Nanobody design against a CENP-V/GFA domain-containing protein

The surface that this nanobody covered was made mostly of loops, with parts of a few neighboring strands. It belonged to a CENP-V/GFA domain-containing protein from Gammaproteobacteria, of which the sequence here may be one domain. All structures were computer models, and the effects on binding were predicted from their interfaces, not measured.

Target: MLNVGQCLCGRIRYAAGEFSARMAHCHCSMCRKFHGAAFATFGSARQDEFRWLAGGEEVKSYRAENGTRRLFCPHCGSSLAFISPAHEGTRIEVALGTLDTDIAQRPDAHIFVGAKANWVTLCDGLPRYSGERGSEPVD

Starting nanobody: EVQLVESGGGQVETGGSLRLSCQASGSTDDIEVMAWFRQRPGKEREFVATIPWVPNKTTYGSSVKGRFTISRDNAKSTVYLQMNSLKPEDTAVYYCYALDYRDESWGQGTQVTVSS

Predicted structure:
């Protein structure tokens, strides 16, 4: 079953294969700034099961200082995905807020909680990590 | 679950070489990627090198390209980082990283110190 999504203006559309079970809410400052949001939630898909259905040639990339490539629509500004340099050629992290399809997977963690906005309260009972998954837990 | 143990760190003079090893154990059959990261004093953890299992194409961070080489021995579930032409700015804790379909795993890190 393919997952499909698009940017706000609809010019860029994608299809992605099954997301990995490791799905998290990321509170790092880059995610907050790139998405203009309290946190961003990503699903990890295999790059060989991801394709642009429309507008792929128009997708722009911002390369952060740490080498992460953040993909977005230049017409409407929607943040679509990122690719970690460790995952080049392997995985793409799809911004779940851009999905059009419902999914069965659920986020199972909050990561980079050390950068969480002070105006956000977490009440879902999920594990909280100071950095990446498996880092020092935060109660 | 994948457990990662780094070794091979230590002190070396500028221009010297070191080889780091990372041995994976546990549920290693599903590993998709292994990589090295480092954390320099006062800095965030940064990407150094990656080696995916398939298509087996290595990629390097810009600051180490041409000086560092990542390689692997699948029979031993081990990944290596050959570090040549070392500079004081390469001083860091080096972390092994593994990605399988479900999880990311990190080693505890090994210290590399490059003296001037």
């Amino acid at each position: 079953m393919l997952n499909v999504g698009q940017c706000l203006c609809g010019r860029i559309r994608y299809a992605a294969g099954e997301f990995s079970a490791r799905m998290a809410h990321c509170h790092c400052s880059m995610c907050r700034k790139f998405h203009g949001a309290a946190f961003a939630t990503f699903g990890s898909a295999r790059q060989d099961e991801f394709r642009w259905l429309a507008g792929g040639e128009e997708v722009k990339s911002y390369r952060a200082e740490n080498g992460t490539r953040r993909l977005f629509c230049p017409h409407c500004g929607s943040s679509l995905a990122f690719i970690s340099p460790a995952h080049e050629g392997t995985r793409i992290e799809v911004a779940l807020g851009t999905l059009d399809t419902d999914i069965a997977q659920r986020p199972d963690a909050h990561i980079f909680v050390g950068a969480k906005a002070n105006w956000v309260t977490l009440c879902d009972g999920l594990p909280r990590y100071s950095g990446e998954r498996g880092s020092e837990p935060v109660d | 679950e994948v457990q990662l143990v780094e070794s091979g760190g230590g002190q070396v003079e500028t221009g010297g070489s070191l080889r780091l090893s990372c041995q994976a154990s546990g549920s290693t059959d599903d590993i998709e990627v292994m990589a090295w990261f480092r954390q320099r004093p006062g800095k965030e953890r940064e990407f150094v090198a990656t080696i995916p299992w398939v298509p087996n194409k290595t990629t390097y961070g810009s600051s180490v390209k041409g000086r560092f080489t990542i390689s692997r021995d699948n029979a031993k579930s081990t990944v290596y980082l050959q570090m040549n032409s070392l500079k004081p700015e390469d001083t860091a804790v080096y972390y092994c990283y593994a990605l399988d379909y479900r999880d990311e795993s990190w080693g505890q890190g090994t210290q590399v110190t490059v003296s001037s």

Residues are numbered sequentially along each chain, not by an antibody scheme. Each mutant was made from, and compared with, the baseline, meaning the best design up to that point.

The first mutant had aspartate in place of Arg102, a CDR3 residue that only grazed the target's Ser20 and Arg22. Predicted affinity improved over the baseline, and the mutation was kept. Asp102 hydrogen-bonded to Ser20 and the backbone of Ala21. A short hydrogen-bond acceptor probably suited this loop, and it removed a positive charge from beside Arg22.

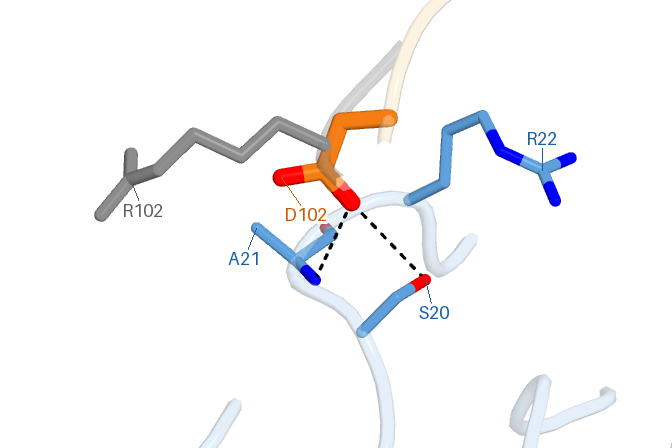
Aspartate in place of Arg102 near Ser20, Ala21 and Arg22, with the old side chain gray, the new one orange and target residues blue. Throughout, dashed lines are the polar contacts of just the one model drawn; the text counts only contacts that most of the models share.

Next came glycine in place of Val33 (CDR1) and isoleucine in place of Tyr97 (CDR3). The valine had brushed the target's Ala86, His87 and Thr90, while the tyrosine packed against Ala86 and hydrogen-bonded to His87. The complex was predicted to bind far less tightly than the baseline. No reliable binding mode emerged. Isoleucine cannot supply the tyrosine's hydrogen bond, and glycine may have loosened CDR1, but their effects could not be separated.

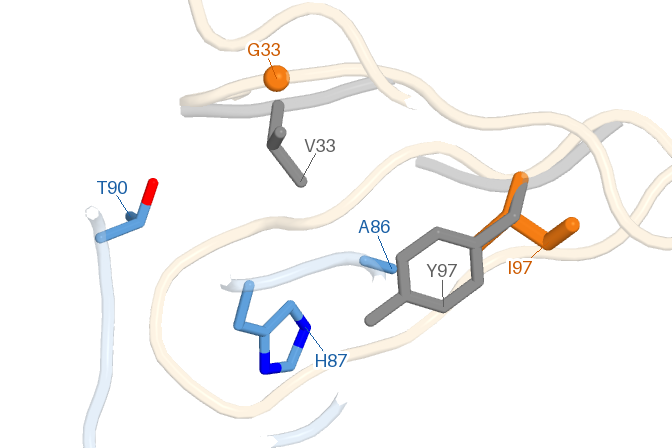
Glycine in place of Val33 and isoleucine in place of Tyr97, overlaid on the baseline pose near Ala86, His87 and Thr90.

Methionine was tried in place of Pro52, which lay in CDR2 lightly touching the target's Glu88 and Thr90. Owing to this mutation, the modelled complex weakened sharply. The nanobody could not be placed with confidence. Despite the proline's scant contact, there may have been little room for a longer side chain.

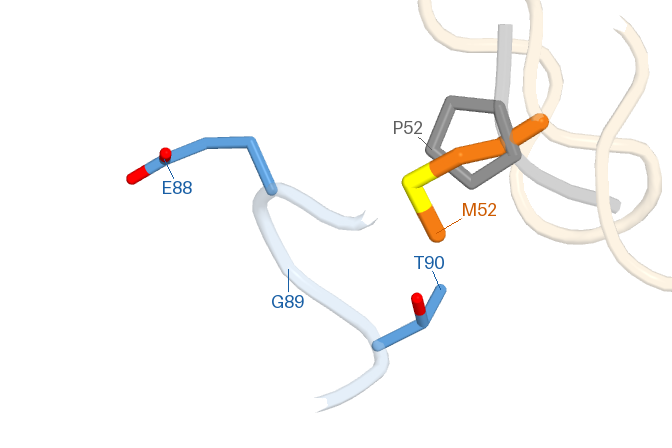
Methionine in place of Pro52, near Glu88, Gly89 and Thr90.

Another mutant combined tyrosine in place of Pro52, tryptophan in place of Tyr97 and methionine in place of Leu99. The proline bordered the target's Glu88 and Thr90, Tyr97 held Ala86 and His87, and the CDR3 leucine rested against His87. Predicted affinity fell far below the baseline. The model gave no dependable pose. Together the larger residues may have crowded this target loop.

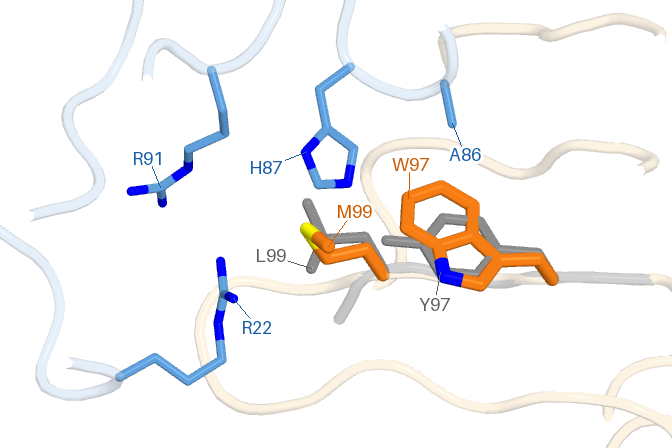
Tryptophan in place of Tyr97 and methionine in place of Leu99, overlaid on the baseline pose near Arg22, Ala86, His87 and Arg91.

Tyrosine then went in place of Asp102, the hydrogen-bond partner of the target's Ser20 and Ala21. This variant was expected to bind less tightly than the baseline. Its pose was uncertain, and a hydroxyl on a long ring was presumably a poor substitute for a compact carboxylate.

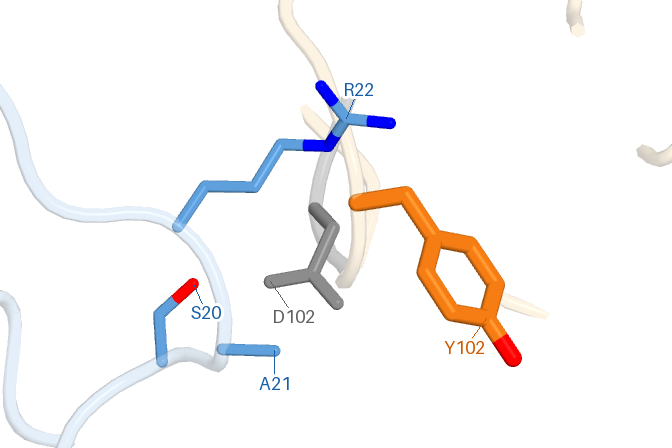
Tyrosine in place of Asp102, near Ser20, Ala21 and Arg22.

In CDR2, phenylalanine was put in place of Thr50, which packed against the target's Ala86 and hydrogen-bonded to its backbone. With this mutation the computed complex became much weaker. No convincing arrangement was found. Phenylalanine lacks the hydroxyl and needs much more space, and either could have mattered.

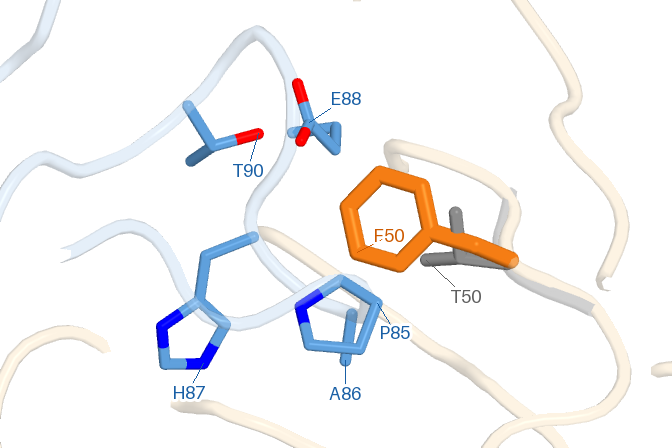
Phenylalanine in place of Thr50, overlaid on the baseline pose near Pro85, Ala86, His87, Glu88 and Thr90.

The following mutant had valine in place of Pro52, threonine in place of Leu99 and glutamine in place of Asp102. The old residues had met the target at Glu88 and Thr90, at His87, and at Ser20 and Ala21, respectively. Predicted affinity dropped steeply from the baseline. The interface could not be modelled reliably. Losing the aspartate's charge was a plausible cause, though any of the three could have contributed.

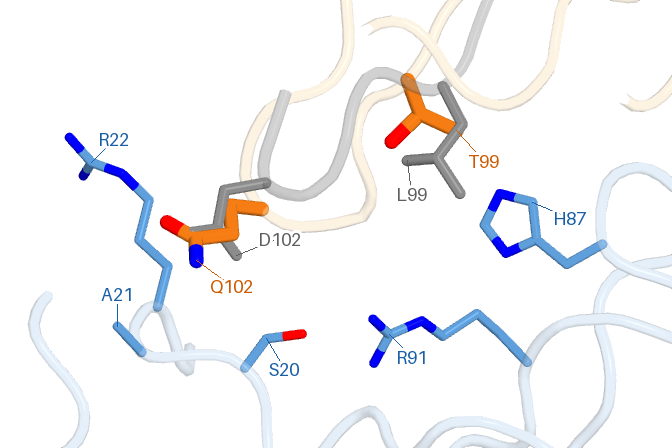
Glutamine in place of Asp102 and threonine in place of Leu99, near Ser20, Ala21, Arg22, His87 and Arg91.

Phenylalanine was also tested in place of Asp102, with its bonds to the target's Ser20 and Ala21. The complex was predicted to be far less tight than the baseline. It had no trustworthy pose. This ring cannot make the aspartate's hydrogen bonds, which may explain why it fared even worse than tyrosine.

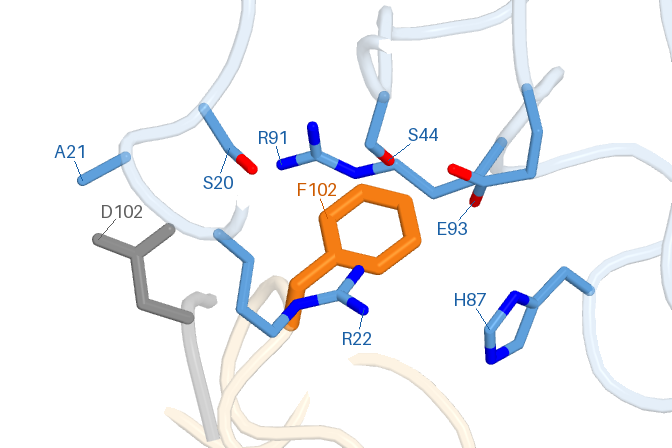
Phenylalanine in place of Asp102, overlaid on the baseline pose near Ser20, Ala21, Arg22 and Arg91.

Threonine in place of Pro52 was paired with tryptophan in place of Glu104. The proline skimmed the target's Glu88 and Thr90, and the CDR3 glutamate sat near the like-charged Glu132. Owing to the pair, the modelled complex weakened. Thr52 made no lasting contact, while Trp104 packed against the target's Ser44 and hydrogen-bonded through its backbone to Arg22. The nanobody's Glu46 and Phe47 reached the target's Asn66, and Leu99 met Arg91. These additions suggested a shifted pose but did not explain the loss.

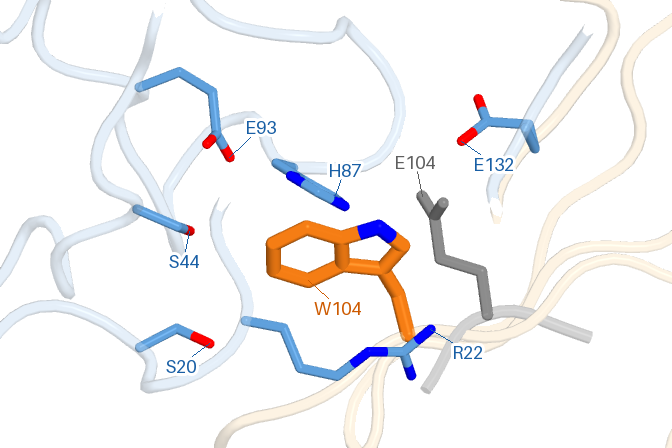
Tryptophan in place of Glu104, near Arg22, Ser44, Glu93 and Glu132.

Arginine was introduced in place of Tyr101, a CDR3 residue in marginal contact with the target's Arg91. Predicted affinity rose above the baseline, and the mutation was carried forward. Arg101 only brushed Ser20 and Arg91, so the contacts offered no clear reason.

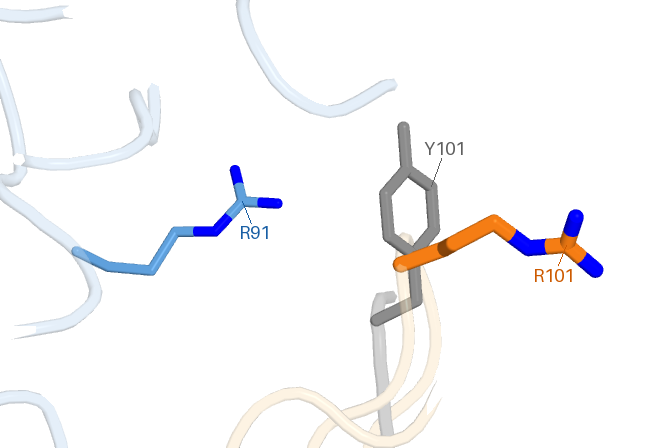
Arginine in place of Tyr101, near Arg91.

Serine in place of Leu99 came together with arginine in place of Glu104. The leucine had packed against the target's His87, and the glutamate had grazed Arg22 and His87. The complex was predicted to bind more tightly, and this mutant became the baseline. Ser99 kept only a light touch on His87, while Arg104 formed a salt bridge with the target's Glu93. The nanobody's Arg101 gained a salt bridge to Glu18 and a hydrogen bond to the Phe19 backbone, and Pro52 settled against Thr90. Better charge matching may have helped, although neither mutation was tested alone.

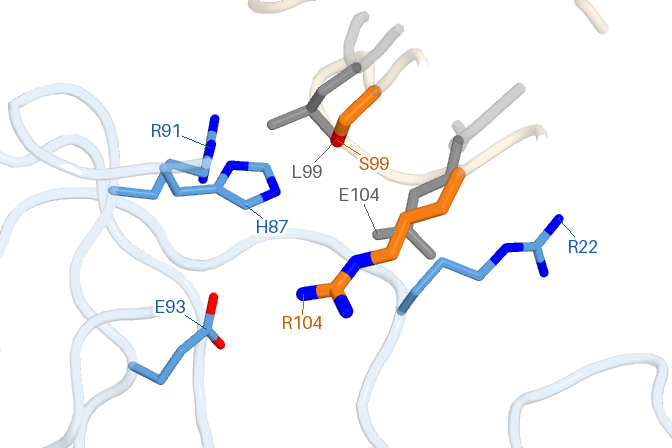
Arginine in place of Glu104 and serine in place of Leu99, near Arg22, His87, Arg91 and Glu93.

A further mutant carried serine in place of Val33, alanine in place of Pro52 and isoleucine in place of Trp53. The valine had skimmed the target's Ala86 and His87, the proline lay against Thr90, and the CDR2 tryptophan had no stable contact. With these mutations the modelled complex strengthened, and all three were kept. Ser33 hydrogen-bonded to the Ala86 backbone, Ala52 lightly touched Glu88 and Thr90, and Ile53 made no regular contact. The nanobody's Thr59 now packed against Glu88, and Arg104 traded its Glu93 salt bridge for packing on His87. The serine's bond was a plausible source of the gain, but it was not isolated.

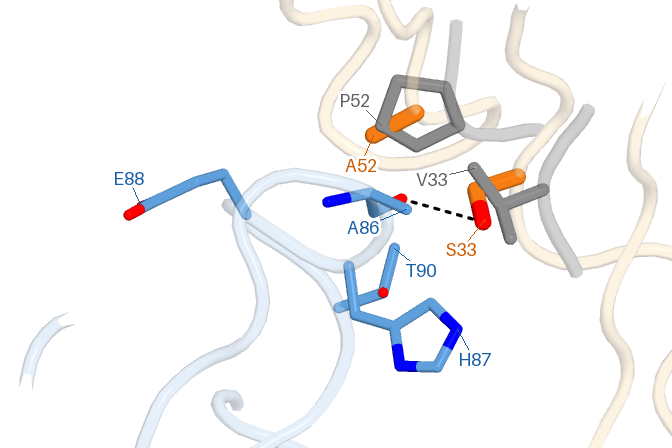
Serine in place of Val33 and alanine in place of Pro52, near Ala86, His87, Glu88 and Thr90.

Glutamate was tried in place of Asp30, a CDR1 residue with no consistent target contact. Predicted affinity stayed about level, and the baseline stood. The longer side chain found no steady partner either.

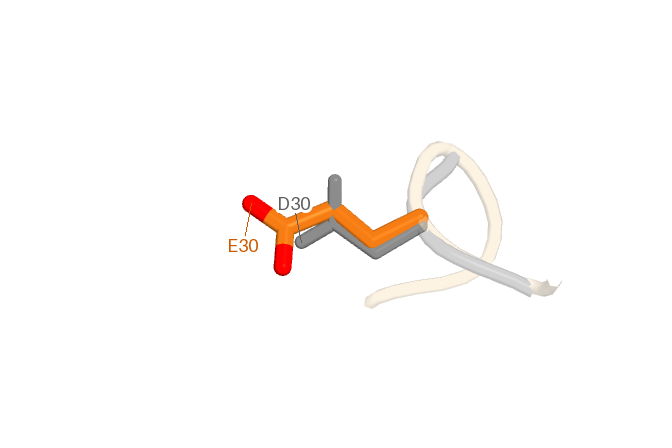
Glutamate in place of Asp30, with no target residue close enough to draw.

Leucine in place of Lys57 was combined with threonine in place of Asp100. The CDR2 lysine grazed the target's Glu88, and the CDR3 aspartate had no steady partner. This variant was expected to bind about as tightly as the baseline and was not adopted. Leu57 packed against Glu88, while Thr100 made no lasting contact.

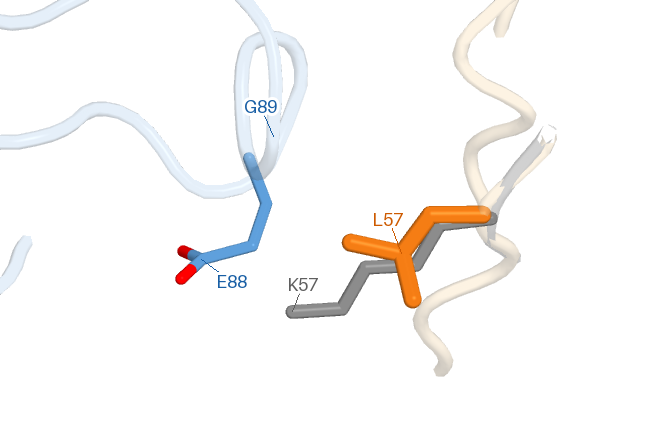
Leucine in place of Lys57 in the double mutant, near Glu88 and Gly89.

Leucine in place of Lys57, at the edge of the target's Glu88, was also tested alone. The modelled complex held about as before, so the baseline was unchanged. Leucine again packed against Glu88, perhaps only making up for the lost attraction between opposite charges.

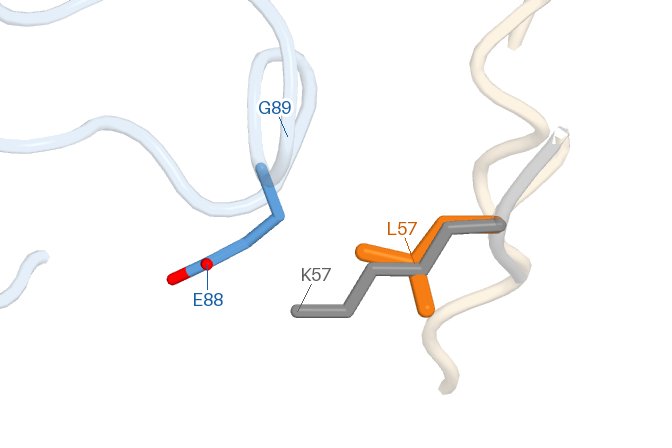
Leucine alone in place of Lys57, near Glu88 and Gly89.

Lysine was put in place of Val54, a CDR2 residue that brushed the target's Gly89 and Thr90. Predicted affinity was roughly retained, and the mutation was not kept. Lys54 lightly touched those residues and Arg46, while the nanobody's Arg104 left His87 and regained its salt bridge to Glu93. Those two arrangements may have been worth about the same.

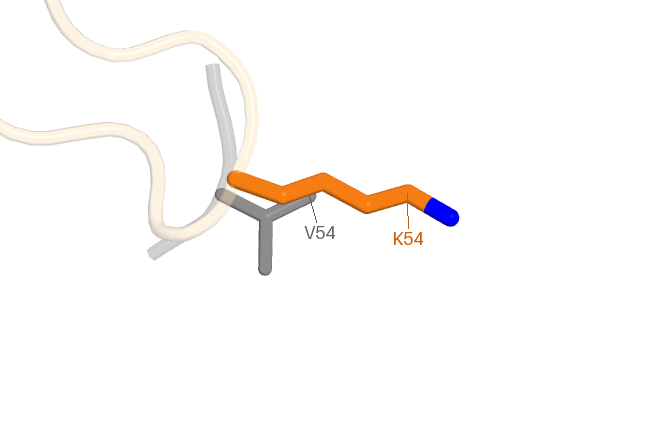
Lysine in place of Val54, with no target residue close enough to draw.

The best design carried Ser33, Ala52, Ile53, Ser99, Arg101, Asp102 and Arg104. It had a confidently modelled interface and was predicted to bind far more tightly than the starting nanobody.

Final nanobody: EVQLVESGGGQVETGGSLRLSCQASGSTDDIESMAWFRQRPGKEREFVATIAIVPNKTTYGSSVKGRFTISRDNAKSTVYLQMNSLKPEDTAVYYCYASDRDDRSWGQGTQVTVSS

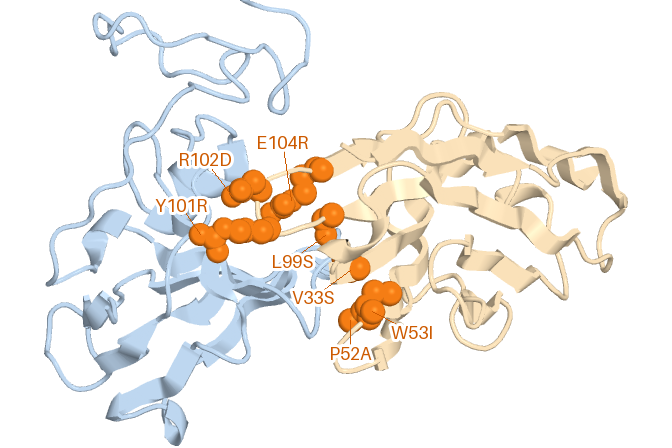
The whole final complex, with the target pale blue, the nanobody pale orange and side chains that differ from the start as orange spheres.

Overall, the predictions favored a close fit around the target loop from Pro85 to Arg91. The nanobody's hydroxyl-bearing Ser33 and Thr50 bonded to the Ala86 backbone, aromatic Phe37 and Phe47 packed against Ala86, and Tyr97 both packed and hydrogen-bonded at His87. Its acidic Glu32 paired with the target's Arg91, and framework Trp106 held Glu132.

Along the target's Glu18 to Arg22, the predictions favored charged CDR3 residues: arginine at 101 for Glu18, aspartate at 102 for Ser20 and Ala21, and Asp103 for a salt bridge to Arg22. Serine at 99 and arginine at 104 were favored as a pair, whereas the mutations tried at nanobody positions 30, 54, 57 and 100 made little difference. The models argued against aromatic rings at 50 or 102 and against anything larger than proline or alanine at 52, although only methionine was tested alone there. Replacing Tyr97 also looked unfavorable, with the caveat that it was only ever changed alongside other residues.